Client: The target is Cas2, a CRISPR-associated endonuclease from Helicobacter.

Target sequence: MEDIFMRVLVMFDMPTYTKKERRLYAKFRKYLIQDGFIMLQYSVYMRICKGVISANHHLDKISLIVPPKGHIRGLILTEKQFDNMRLLLGKPNDNQKANEPKQLTLF

My starting minibinder, 64 residues long: SVEEFVRRYMRAARRQLRKILRAVEAGDYDRAIELAEELKKGAKIFAEELIEELEEERRRRRRR

The predicted pose of the binder on its target:
Amino acid sequence: MEDIFMRVLVMFDMPTYTKKERRLYAKFRKYLIQDGFIMLQYSVYMRICKGVISANHHLDKISLIVPPKGHIRGLILTEKQFDNMRLLLGKPNDNQKANEPKQLTLF
Amino acid sequence: SVEEFVRRYMRAARRQLRKILRAVEAGDYDRAIELAEELKKGAKIFAEELIEELEEERRRRRRR
């Protein structure tokens, strides 16, 4: 299989009303960051993966550590699909620029 | 529910075990070990959270 970069988006909506819920939210967020995800915006994280198999592997890893409540969605995009994402309000943060394919060719 | 939480983990863990088995069959033990480490980490997190969920459910039933 040719090496094609894919973008994995993870979007989650977890309750944060109680202390336990806030702890679980923080723990899940920490796990994503440790696995190489970078925050695009609140509760939306993205990782660049080398190929579809790697992208699916990262989603499978997340499924091993999902909390008991909430909603977590994963989506695999091509670089073209991700580049077509419109930023309708705001400015790209530094993390988004650092994750552009040309800046990550050393991976 | 606790039932749904357990069933969800069972599906994820079974998928991981299948990947480990395929790596072993292919002779790729570096990969198999990596996958097993991921399973170990997930199992620890799941067990800790499951115990908390079970304790909460036990408390709810005792209050009634």
């Amino acid at each position: 299989m040719e090496d094609i970069f894919m973008r994995v988006l993870v979007m989650f909506d977890m309750p944060t009303y109680t202390k336990k819920e806030r702890r679980l939210y923080a723990k899940f967020r920490k796990y994503l960051i440790q696995d190489g995800f970078i925050m695009l915006q609140y509760s939306v994280y993205m990782r660049i993966c080398k190929g579809v198999i790697s992208a699916n592997h990262h989603l499978d890893k997340i499924s091993l550590i999902v909390p008991p409540k909430g909603h977590i969605r994963g989506l695999i995009l091509t670089e073209k699909q991700f580049d077509n994402m419109r930023l309708l309000l705001g400015k790209p943060n530094d993390n988004q620029k650092a994750n552009e394919p040309k800046q990550l060719t050393l991976f | 529910s606790v039932e749904e939480f357990v069933r969800r983990y069972m599906r994820a863990a079974r998928r991981q075990l299948r990947k480990i088995l395929r790596a072993v069959e292919a002779g790729d033990y570096d990969r198999a070990i990596e996958l097993a480490e991921e399973l170990k980490k997930g199992a620890k997190i799941f067990a800790e959270e499951l115990i908390e969920e079970l304790e909460e459910e036990r408390r709810r039933r005792r209050r009634r």

What is its site like?

Consultant: The site spans target helices and a loop. It offers basic K20, R23, K27 and K61, polar H57 and S63, acidic D60, and nonpolar L24, L64 and I65, followed by the loop's V66, P67 and P68. The binder lays two helices across it. All structures and outcomes here are computed predictions, with no measurements behind them.

Client: Call the best design so far the template. Which binds more strongly, the template or the variant with binder edit E56→W?

Consultant: The template is predicted to bind more strongly. On helix 2, E56 rests against target K20 and forms a salt bridge with it. Tryptophan finds no lasting contact, so losing that charge pair is the likely cost.

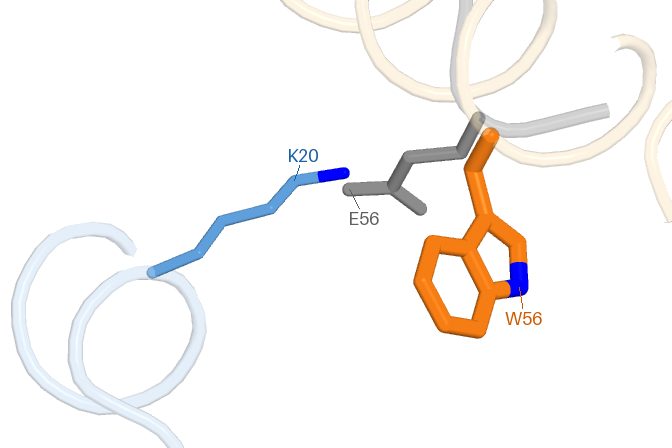
E56→W beside target K20, with the old side chain gray, the new one orange and target residues blue. These views use one predicted model apiece and draw its polar contacts as dashes; only those that persist from model to model count as bonds in the text.

Client: True or false: E49→W changes binding very little.

Consultant: True, as predicted, so the template stays. E49, on helix 2, touches only target L24. Tryptophan also reaches I65, V66, P67 and P68, but binder K19 and I45 lose their packing against target D60 and K27, respectively, which may offset the gain.

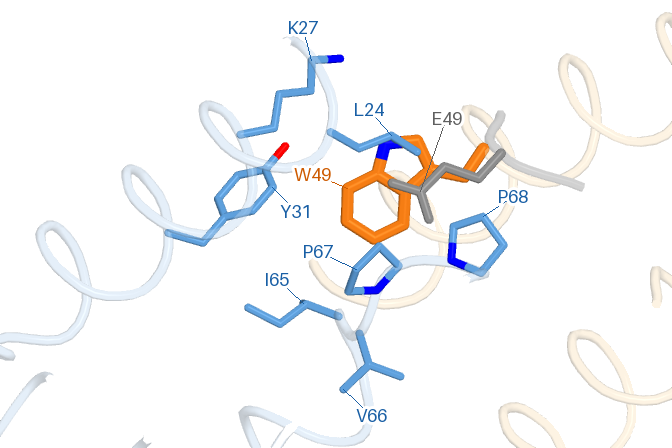
E49→W with target L24, K27, Y31 and I65 through P68.

Client: Is F5→L expected to enhance or reduce affinity?

Consultant: It is expected to reduce it greatly. F5, on helix 1, lies against target P67 and P68; with leucine, the binder cannot be placed reliably. Aromatic rings stack well on prolines, and leucine probably cannot replace that flat face.

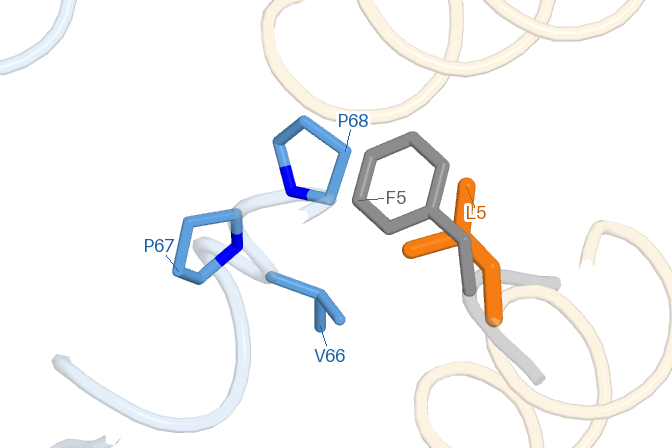
F5→L beside target V66, P67 and P68.

Client: Would E49→Y be a step backward?

Consultant: No, a predicted step forward, and this variant becomes the template. Tyrosine keeps target L24 and adds K27, V66, P67 and P68, plausibly bridging helix and loop. Elsewhere, binder K19 shifts its packing from target D60 to H57, and binder I45 and E56 lose some packing, so the effect may not be purely local.

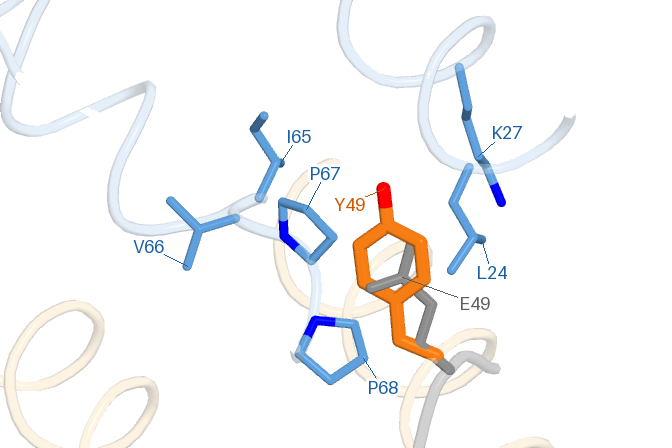
E49→Y among target L24, K27 and I65 through P68.

Client: Does F5→Y weaken or strengthen the grip?

Consultant: Neither; the modelled grip is essentially unchanged, and F5 stays. Tyrosine keeps both target prolines and adds packing and a backbone hydrogen bond at V66, while binder K19 stops packing against target H57. The ring seems to be what matters.

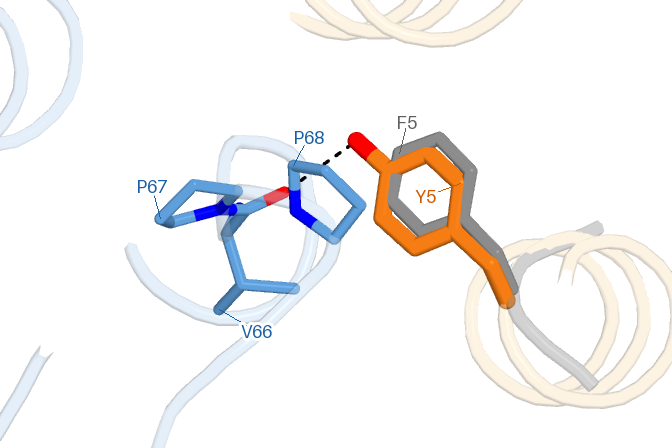
F5→Y beside target V66, P67 and P68.

Client: Rank Y49→D against the template: which binds more strongly?

Consultant: Neither; they look equivalent in the predictions, and Y49 stays. Aspartate trades the ring's broad packing for a salt bridge with target K27, which may compensate. Binder E48 loses its own bridge to that lysine, and binder K19 loses hold of target H57.

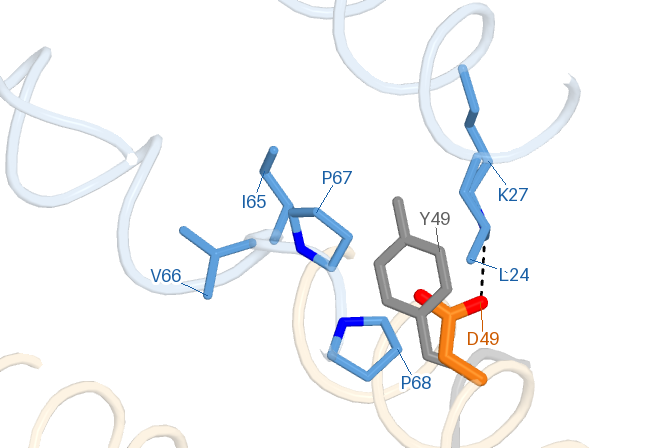
Y49→D with target L24, K27 and I65 through P68.

Client: True or false: Y49→V makes little difference to binding.

Consultant: True, by prediction, so the template stands. Valine retains only target L24 and P68 from tyrosine's partners. A small nonpolar contact with both helix and loop apparently suffices.

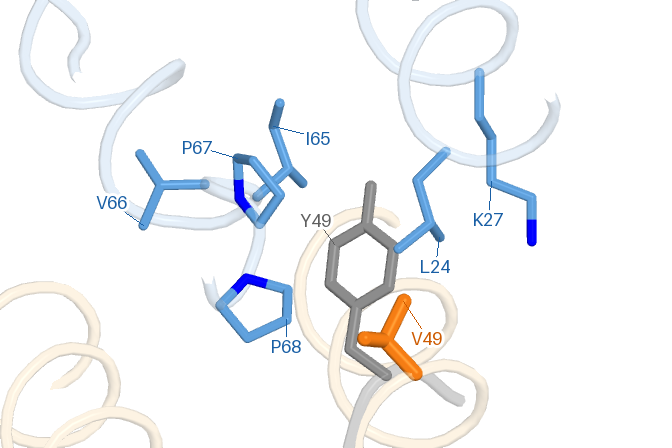
Y49→V among target L24, K27 and I65 through P68.

Client: Is K19→P likely to be affinity-enhancing or affinity-reducing?

Consultant: Expected to be sharply reducing. On helix 1, K19 hydrogen-bonds to target H57, leans on it and forms a salt bridge with D60. Proline keeps none of this and probably distorts the helix. New contacts elsewhere, including binder Y9 and L39 against target L64, do not make up for it.

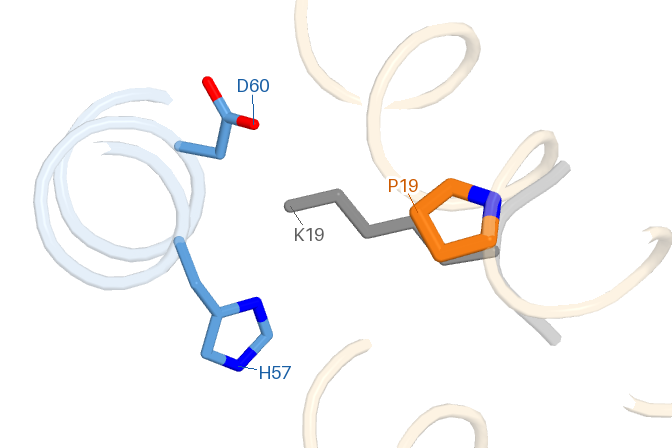
K19→P beside target H57 and D60.

Client: Would Y49→R set the binder back?

Consultant: Yes, predicted binding worsens greatly. Arginine keeps only the packing against target L24 and brings positive charge close to R23 and K27, which likely repel it. Binder E48 also loses its salt bridge with target K27.

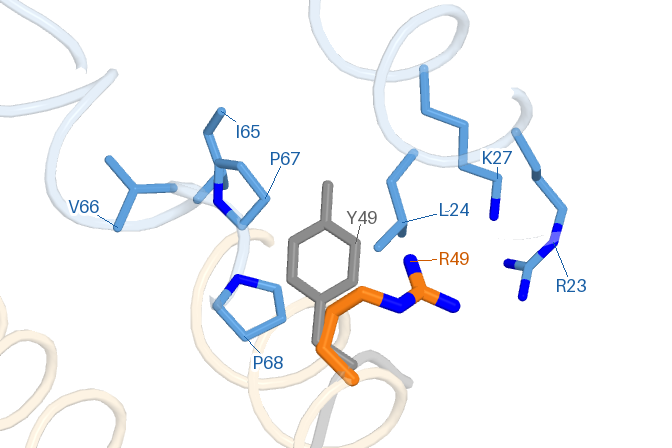
Y49→R with target R23, L24, K27 and I65 through P68.

Client: Does E38→R loosen or tighten the hold on the target?

Consultant: It is predicted to loosen it severely. E38, on helix 2, hydrogen-bonds to target H57 and lies against K61 in a salt bridge. With arginine, no dependable binding arrangement emerges, plausibly because a positive charge now faces that lysine.

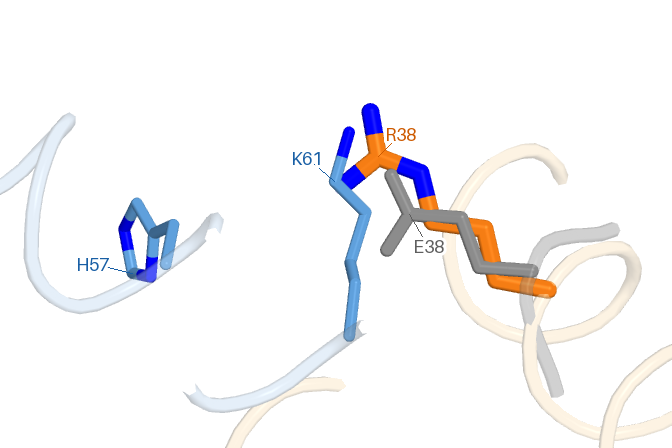
E38→R beside target H57 and K61.

Client: Which binds more strongly, I45→E or the template?

Consultant: Neither; their computed binding is about equal, and I45 stays. This helix 2 residue touches target I65. Glutamate preserves that contact and adds a salt bridge with K27, while binder K19 loses packing against target H57. An exposed charge pair may gain little over contact with water.

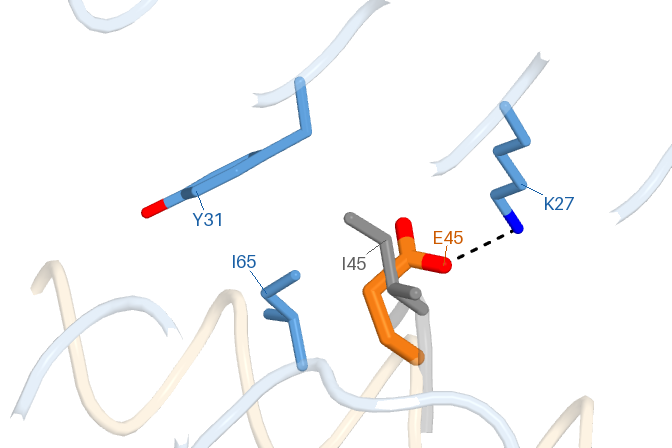
I45→E with target K27, Y31 and I65.

Client: True or false: F46→L leaves binding much as it is.

Consultant: False; predicted binding deteriorates badly. F46, on helix 2, only grazes target L64, and leucine makes no stable contact. Binder Y49 also loses target V66 and P67, suggesting that F46 helps position the residues that do the binding.

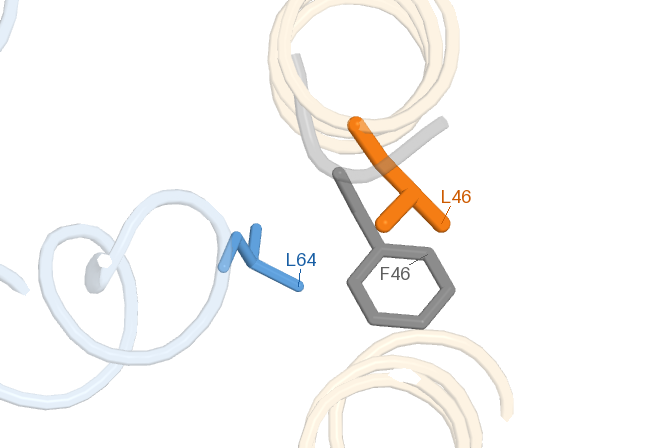
F46→L near target L64.

Client: Should F46→Y raise or lower affinity?

Consultant: It is expected to lower it, though less than leucine does. Either ring just brushes target L64, so the contacts do not explain the result. The added hydroxyl may fit poorly within the binder's own packing.

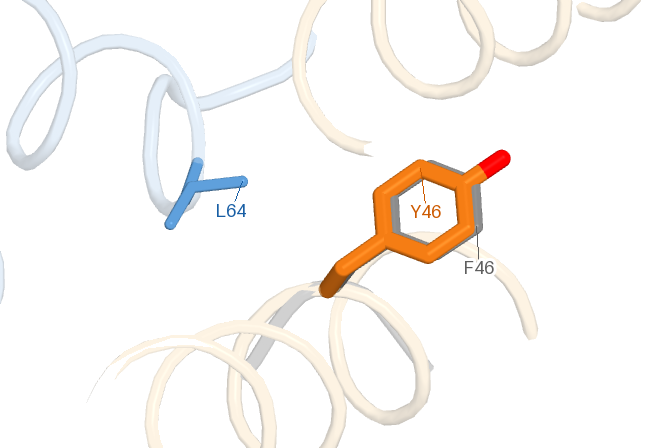
F46→Y near target L64.

Client: Would I45→Y be a step backward?

Consultant: No, the prediction is a step forward, and Y45 joins Y49 in the template. Tyrosine keeps target I65 and adds packing against K27, though binder E52 loses packing against target K20. Its ring probably covers the lysine's hydrocarbon stem, which seems more useful here than glutamate's charge pairing.

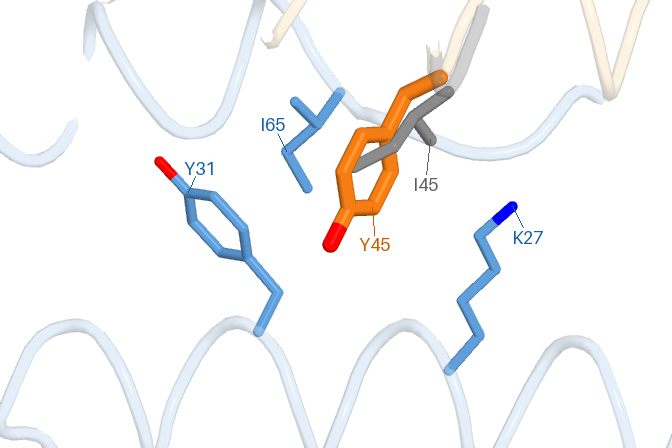
I45→Y with target K27, Y31 and I65.

Client: Does A12→L weaken or strengthen the grip?

Consultant: It weakens the modelled grip greatly. A12, on helix 1, nestles against target S63 and L64; leucine keeps only S63. Binder R8 gains a backbone hydrogen bond there, but binder R15 and K19 lose their hydrogen bonds to target S63 and H57. The extra bulk likely pushes the helix out of position.

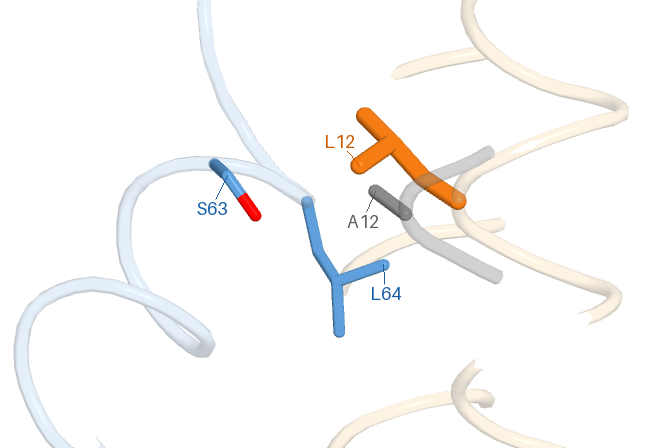
A12→L beside target S63 and L64.

Client: Rank Y49→N against the template: which is stronger?

Consultant: The template, by a wide predicted margin. Of tyrosine's target partners, asparagine keeps only P68. It has neither valine's contact with L24 nor aspartate's salt bridge with K27, which may explain the difference, although those variants lack binder Y45.

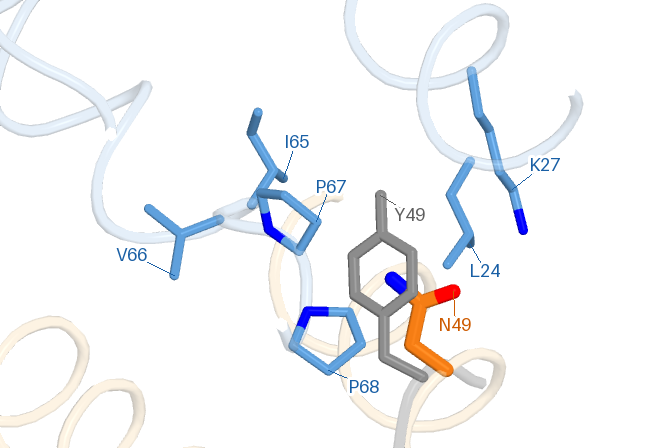
Y49→N among target L24, K27 and I65 through P68.

Client: Which design comes out best overall?

Consultant: The one carrying I45→Y/E49→Y. It is predicted to bind far better than the start, and its interface is modelled with confidence.

Final sequence: SVEEFVRRYMRAARRQLRKILRAVEAGDYDRAIELAEELKKGAKYFAEYLIEELEEERRRRRRR

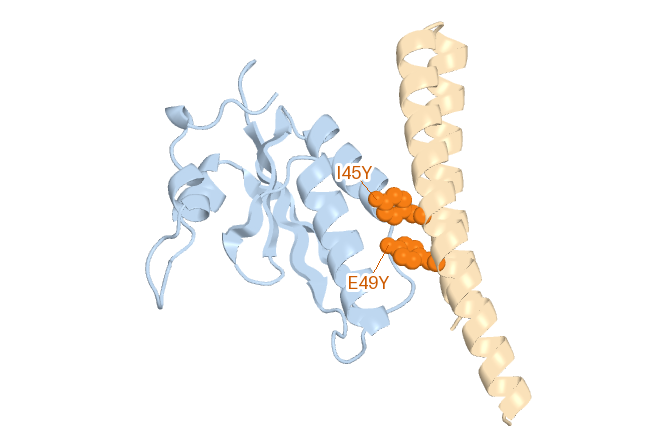
The whole final complex, with the target pale blue, the binder pale orange and the I45→Y/E49→Y side chains as orange spheres.

Client: What does this target want from a binder?

Consultant: The predictions favor aromatic packing framed by complementary charges. That means phenylalanine or tyrosine at binder position 5 against target P67 and P68, tyrosine at 45 across target K27 and I65, and tyrosine at 49 between target L24 and the loop, with valine or aspartate tolerated there alongside binder I45. They also favor keeping binder A12 small and F46 as phenylalanine, despite its slight contact.

For charge, they favor binder K19 facing target H57 and D60, E38 facing H57 and K61, and E56 facing K20. Binder R15, E48, E52 and E53 form further modelled salt bridges, though no edit tests them directly. They argue against arginine at binder 38 or 49 near the target's lysines, asparagine at 49, proline at 19, bulk at 12, tryptophan at 56 and giving up the ring at 5.